# A minibinder against elongation factor P

The target, elongation factor P from Novosphingobium: MLTLALAASVPLTMPVAMRGDWDLPSHCKMPGEESDSRAVVRKGEVAFGETVFTPKRIVVAEQTNWTATGEFYDEGETSKGRLNLRLSKDSKTLAYTNSDNRIVRLTRCGKK

The starting binder, 68 residues long: RKRRRINFEGKSYTYKQFGQLLVPAIKKLASKLFGIDDDDDDEDLQSLYRQLAREIMIPLHKIFKQLQ

Predicted starting complex, target first:
């Protein structure tokens, strides 16, 4: 009962501190569509180049550690999966595990 | 990873590029059908448009697979 109520009330949104444009430092100044490493963290989705993740169930919702299960959309196909986002203490680095099971570390890009 | 492409009106697009073309069209349709004012700062509305574009691409992909 209590666990089910908590799952139902947890918003399917990204932590505000993780929102923004993230990329390799050398790629932050190029247009996002030209970068294969750009991650755009929005309120309700994360766009990784060709792939978009939409959370359907929150597993961990902390200021610097966020995990959800949900759907990956890629080239007209969806698949179920899991995404973990970790934010550095200074809020300048975002880390996640990519589809090759490698940890990718990106720097916050400036405002548009 | 090798990206799939769509040929449309003599041009070649990735699925991402083609989906991005759909967003302005969806915005225009929403304005005409529902009277929705376009507000680029309304993230919930922008998320809805992106989601609708993806929902259109899903059946298009199935059709393209059948033609292969």
């Amino acid at each position: 009962m209590l666990t089910l109520a908590l799952a139902a009330s947890v918003p399917l949104t990204m932590p505000v501190a993780m929102r923004g444009d993230w990329d390799l430092p050398s790629h932050c100044k190029m247009p996002g569509e030209e970068s294969d490493s750009r991650a755009v963290v929005r309120k309700g989705e994360v766009a990784f180049g060709e792939t978009v993740f939409t959370p359907k169930r929150i597993v961990v919702a902390e200021q610097t550690n966020w995990t959800a299960t949900g759907e990956f959309y890629d080239e007209g196909e969806t698949s179920k999966g899991r995404l973990n986002l970790r934010l550095s203490k200074d809020s300048k680095t975002l880390a996640y595990t990519n589809s090759d099971n490698r940890i990718v570390r990106l720097t916050r890009c400036g405002k548009k | 990873r090798k990206r799939r492409r769509i040929n449309f009106e003599g041009k070649s697009y990735t699925y991402k590029q083609f989906g991005q073309l759909l967003v302005p069209a969806i915005k225009k349709l929403a304005s005409k059908l529902f009277g929705i004012d376009d507000d680029d700062d309304d993230e919930d509305l922008q998320s809805l448009y992106r989601q609708l574009a993806r929902e259109i691409m899903i059946p298009l992909h199935k059709i393209f697979k059948q033609l292969q």

The site is a largely acidic surface of strands and loops. The binder's N-terminal loop and first helix face target G49, E50 and D74 to G76. Its second helix runs from target R42, K43 and E45 across V52 and Y73 to E77. All structures and effects on binding here are computational predictions, not measurements.

## The two helices

In trial 1, variant K16A/S47L shows a predicted affinity gain. In the first helix, alanine gives up lysine's hydrogen bond to the target G49 backbone but still rests on target E50, which binder T14 now hydrogen-bonds. In the second, leucine covers target G44 and E45, where serine hardly reached. Either change may be responsible, and both are kept.

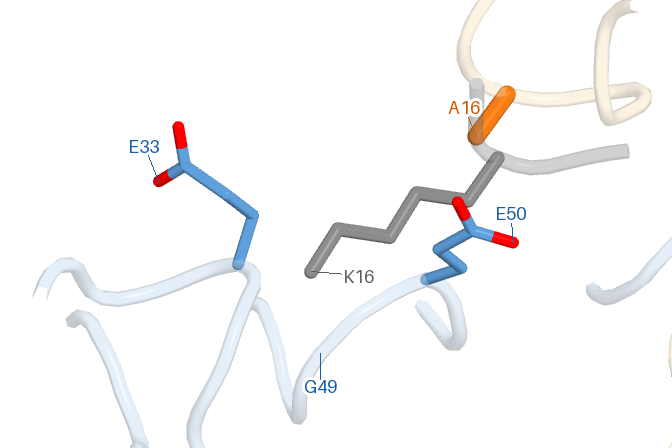
K16A near target E33, G49 and E50, with the old side chain gray, the new one orange and target residues blue. Only one of the repeated predictions is pictured each time, with dashes for its possible hydrogen bonds; the text follows the consensus of the predictions, so the two can differ.

In trial 2, Y15N with R54V is predicted to weaken binding greatly. Y15 normally lies against target E75 and G76, while R54 pairs with target E45 and covers V52 and Y73. The shorter replacements probably cannot span these surfaces, and the variant has no reliable placement.

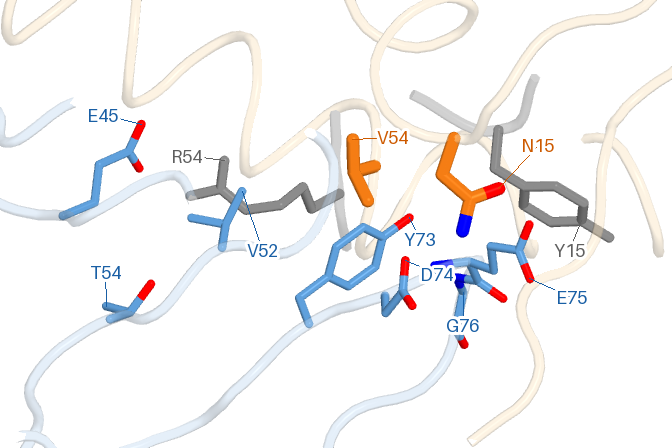
R54V and Y15N, overlaid on the earlier pose near target E45, V52, Y73, E75 and G76.

Relative to the best design so far, R50N with R54Y makes a much poorer predicted binder in trial 3. Both arginines form salt bridges to target E45, which neutral residues cannot replace. This may explain why no convincing bound arrangement emerges.

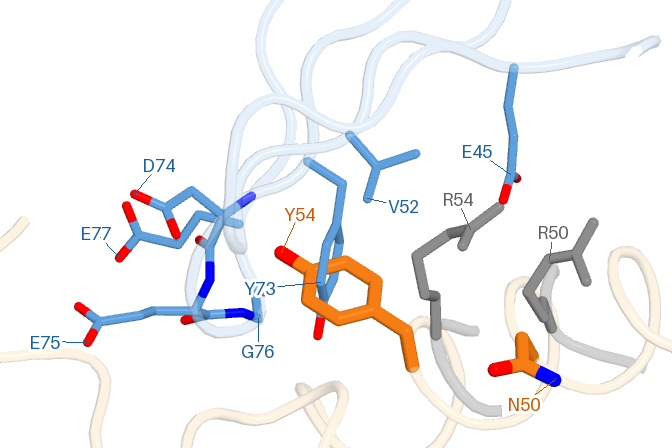
R54Y and R50N, overlaid on the earlier pose near target E45, V52 and Y73.

The predicted consequence of Q17H with H61R, trial 4, is weakened binding. Position 17 still only grazes target E50. Arginine turns histidine's hydrogen bond with target E77 into a salt bridge, but binder I58 leaves target Y73 and binder R3 stops packing against target E50, perhaps outweighing the charge match.

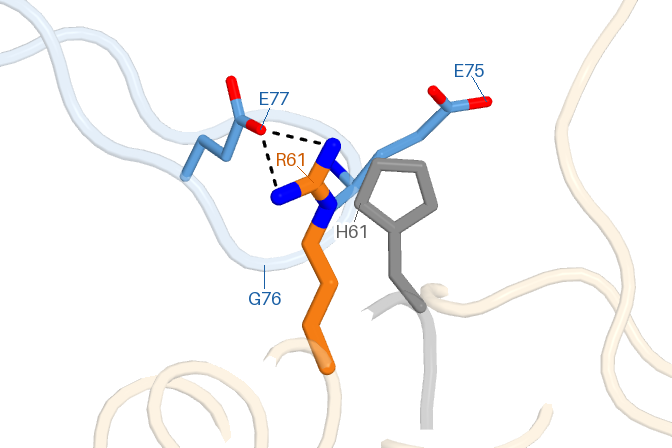
H61R beside target E75, G76 and E77.

## The binder's loops and adjoining helices

In trial 5, variant K2P/D38I brings a predicted affinity gain and is carried forward. Neither loop position steadily touches the target before or after, although binder R3 gains packing against target E75. Proline may stiffen the N-terminal loop, but the contacts leave the cause open.

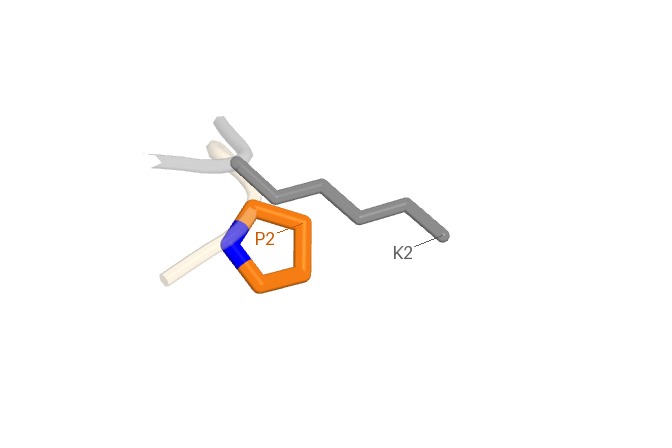
K2P, with no target residue close enough to draw.

In trial 6, Y15F with L47N is predicted to weaken binding sharply. Phenylalanine loses tyrosine's hold on target E75 and G76, and asparagine only brushes target G44 and E45, where leucine packed. Loosening both helices together plausibly accounts for the large loss.

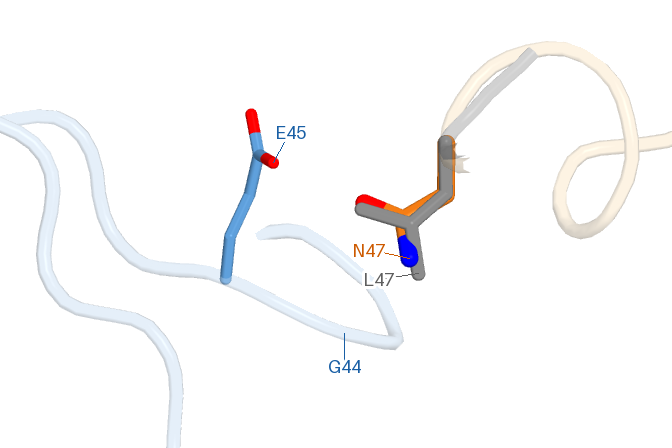
L47N beside target G44 and E45.

Against the best design so far, R4E with M57F makes a far poorer predicted binder in trial 7, with no dependable pose. R4 forms salt bridges with target E75 and E77, which would probably repel glutamate. M57 only skims target Y73 and G76, though a bulky ring there could also interfere.

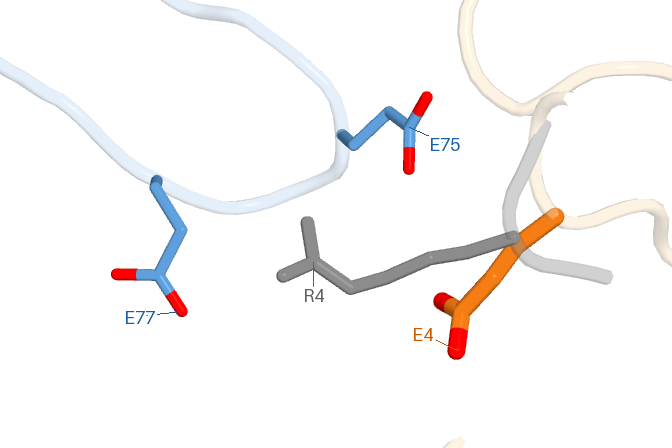
R4E beside target E75 and E77.

The computed consequence of P59V, trial 8, is strengthened binding, and the mutation is kept. Neither residue steadily contacts the target. Proline interrupts helical hydrogen bonding, so valine may steady the second helix. Elsewhere, binder A16 gains a backbone hydrogen bond to target E50, while binder R3 loses its salt bridge to E50 and binder E43 its hydrogen bond to target K43.

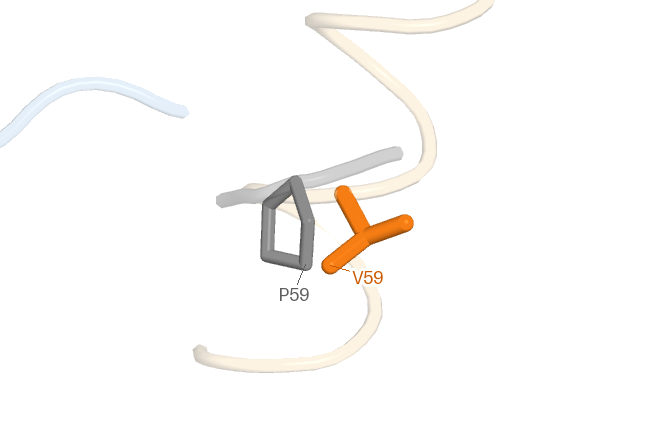
P59V, with no target residue close enough to draw.

## The target's E75 and K43 loops

In trial 9, variant Y15K/Q51S shows a large predicted affinity loss. Lysine touches target E75 but not G76, serine drops a faint contact with target T54, and binder R4 loses packing and its backbone hydrogen bond to E75. Positive charge seems a poor substitute for the ring.

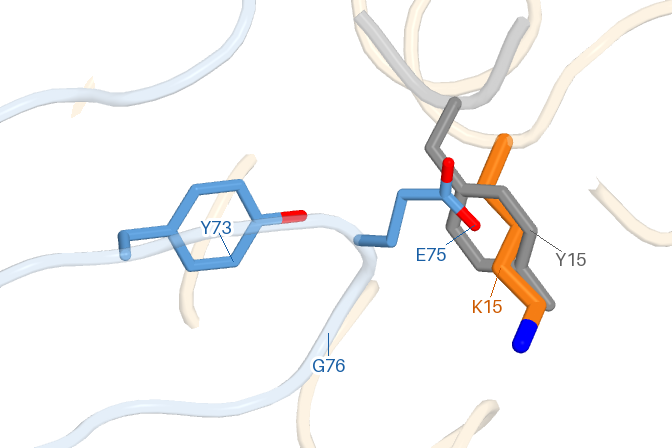
Y15K beside target Y73, E75 and G76.

In trial 10, Y15H alone is predicted to weaken binding. The smaller ring retains target E75 but misses G76, and binder R4 loses its salt bridge to E75. Tyrosine may help position this target loop for neighboring contacts.

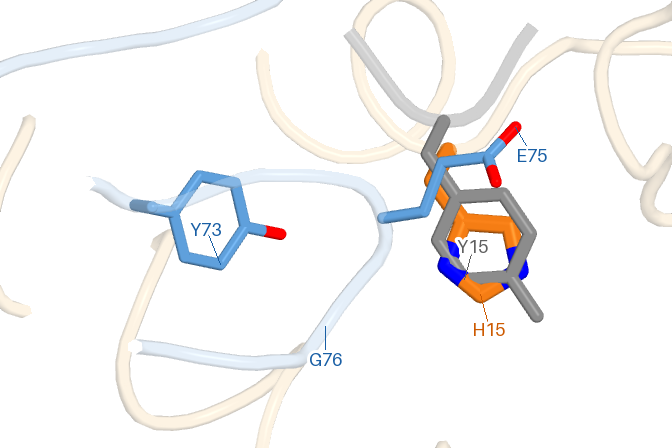
Y15H beside target Y73, E75 and G76.

Compared with the best design so far, E43W with Q51T makes a much poorer predicted binder in trial 11. Binder E43 rests on target K43, and binder Q51 grazes target T54. Tryptophan may be too bulky and removes a complementary charge, but the variant's placement is too uncertain to tell.

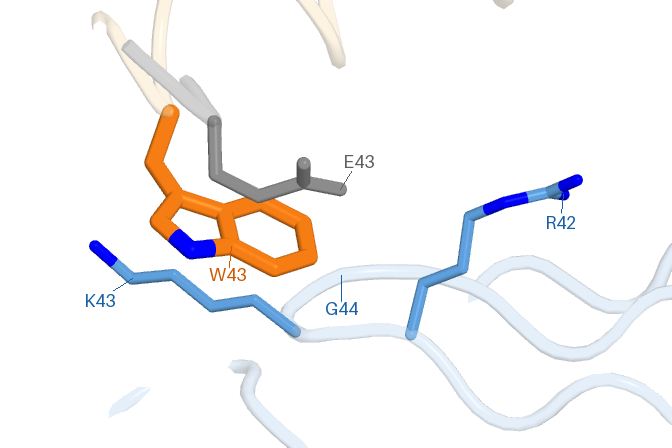
E43W, overlaid on the earlier pose near target R42, K43 and G44.

The expected consequence of R50M with I58L, trial 12, is weakened binding. Methionine removes a like charge beside target R42 but sacrifices the salt bridge to E45. Leucine extends isoleucine's packing from target Y73 and G76 to E77 and T78, while binder R1 loses its bridges to target D74 and E75. Broader packing apparently does not repay the lost ion pairs.

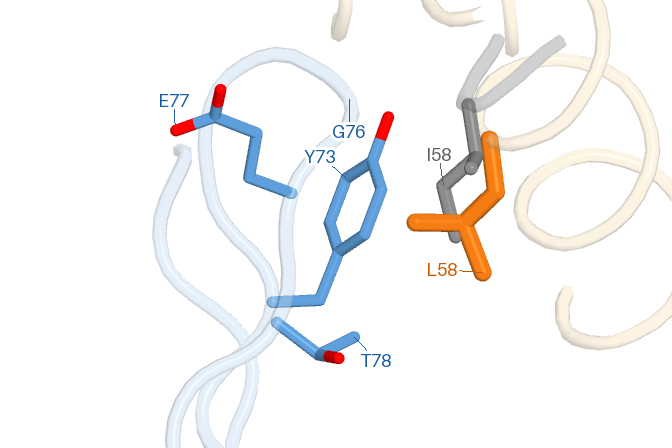
I58L beside target Y73, G76, E77 and T78.

## Around target G49 and G76

In trial 13, variant R1H/Y15Q suffers a large predicted affinity loss. Histidine forfeits arginine's salt bridges to target D74 and E75. Glutamine hydrogen-bonds to the target G76 backbone instead of packing there, and binder R4 loses its bridge to E75. The grip on this acidic stretch appears broadly weakened.

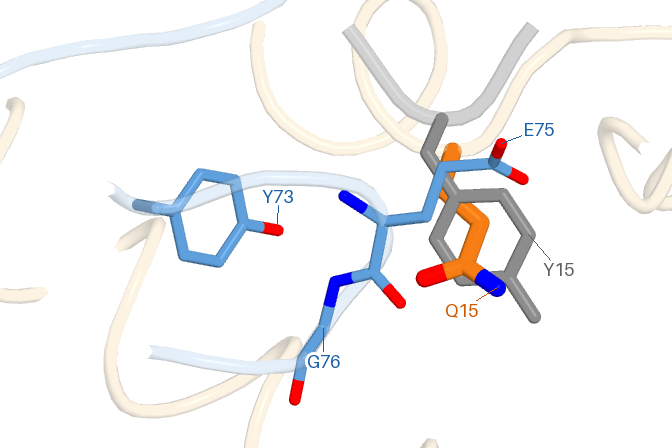
Y15Q beside target Y73, E75 and G76.

In trial 14, A16Q with M57L is predicted to weaken binding. Glutamine reaches the target G49 backbone but loses alanine's backbone hydrogen bond to target E50, while position 57 remains marginal. A small residue at 16 may let the first helix sit better.

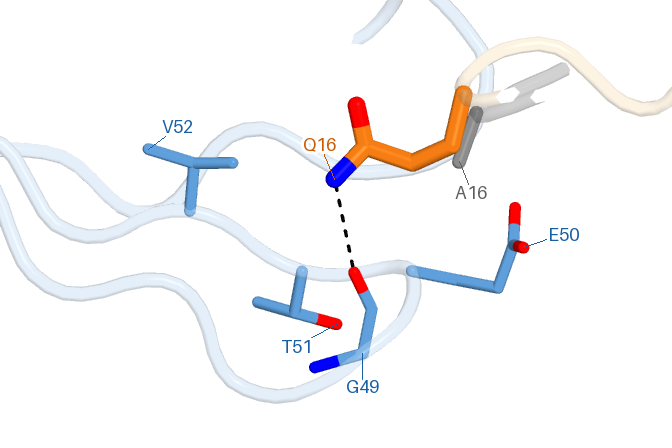
A16Q beside target G49, E50, T51 and V52.

Relative to the best design so far, Y15F alone makes a poorer predicted binder in trial 15. The ring still covers target E75 and G76, yet binder R4 loses its bridge to E75 and binder A16 its hydrogen bond to target E50. The hydroxyl thus seems to help indirectly. The larger loss in trial 6 suggests that L47N added its own cost, although that design lacked P59V.

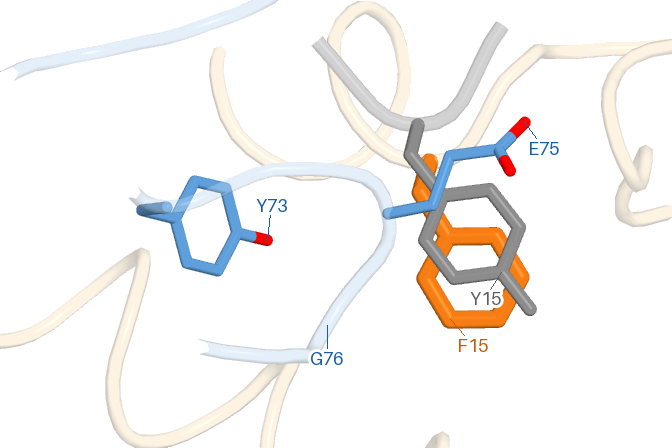
Y15F beside target Y73, E75 and G76.

## Target glutamates E75, E77 and E45

The predicted consequence of R4N with I58H, trial 16, is weakened binding. Asparagine hydrogen-bonds to target E75 but cannot form a salt bridge. Histidine bonds to the target G76 backbone but leaves Y73. New hydrogen bonds seem not to replace charge pairing and nonpolar packing here.

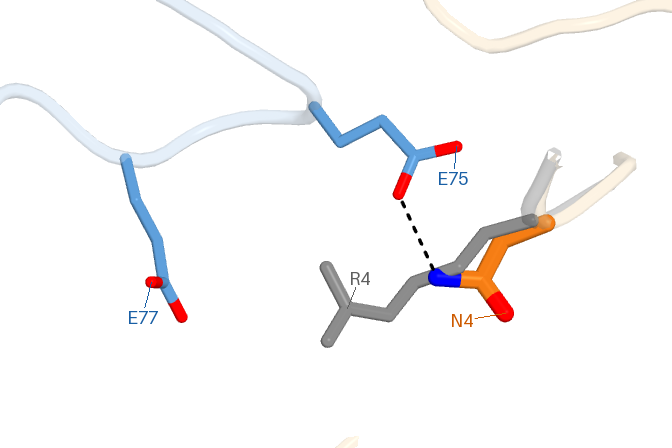
R4N beside target E75 and E77.

In trial 17, variant A16K/H61D gives a predicted affinity loss. Lysine regains target G49 while keeping the backbone hydrogen bond to E50. Aspartate replaces histidine's hydrogen bond to target E77 with a nearby like charge, making repulsion a likely contributor.

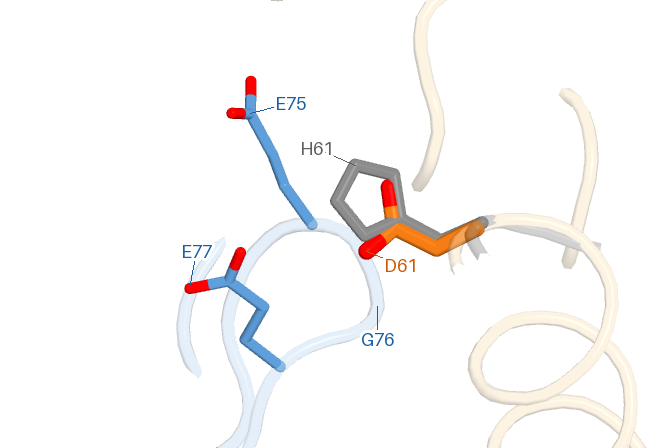
H61D beside target E75, G76 and E77.

In trial 18, Y15K with R54M is predicted to weaken binding severely. Lysine again misses target G76, and binder R4 loses its hold on target E75. Methionine preserves arginine's packing on target V52 and Y73 but not its bridge to E45. Both mutations may contribute.

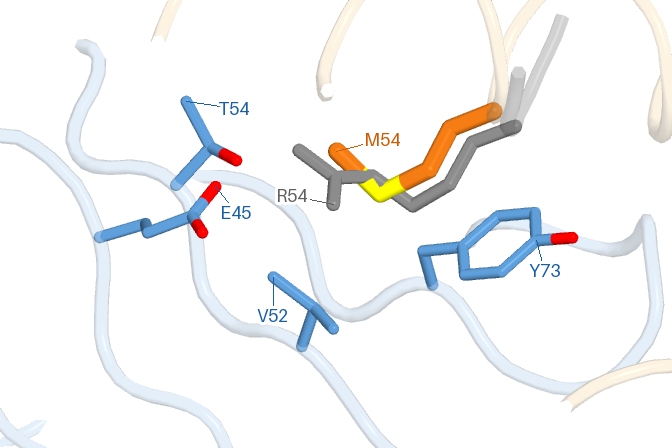
R54M beside target E45, V52, T54 and Y73.

## What the site favors

The best design overall comes from trial 8, carries K2P, K16A, D38I, S47L and P59V, and is predicted to bind far better than the start, with a confidently modelled interface.

Its sequence: RPRRRINFEGKSYTYAQFGQLLVPAIKKLASKLFGIDIDDDDEDLQLLYRQLAREIMIVLHKIFKQLQ

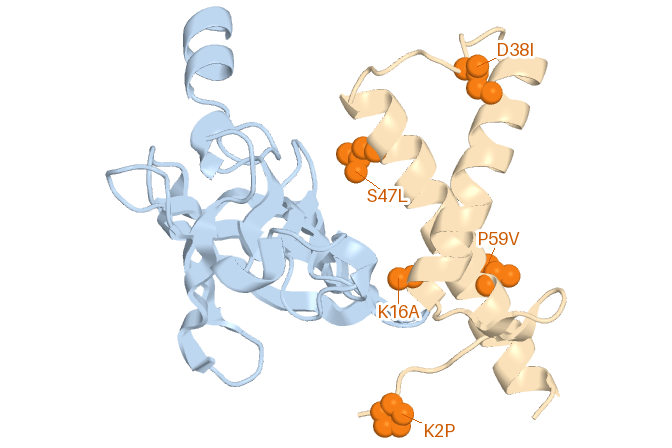
The final complex, with the target pale blue, the binder pale orange and side chains that differ from the start as orange spheres.

The predictions favor positive side chains facing the target's carboxylates: binder R1, R3 and R4 around D74 and E75, binder R50 and R54 at E45, and binder K65, alongside the hydrogen-bonding H61, at E77. At target K43 the polarity reverses, suiting binder E43 and D44.

For packing, they favor tyrosine at binder position 15, where even phenylalanine and histidine fall short. Paired mutations suggest, less firmly, a small residue at 16, leucine at 47 and isoleucine at 58. Away from the interface, valine is preferred to proline at 59. The predictions argue against placing acids near target E75 or E77, removing the arginines at target E45, or trading established salt bridges for extra packing or hydrogen bonds.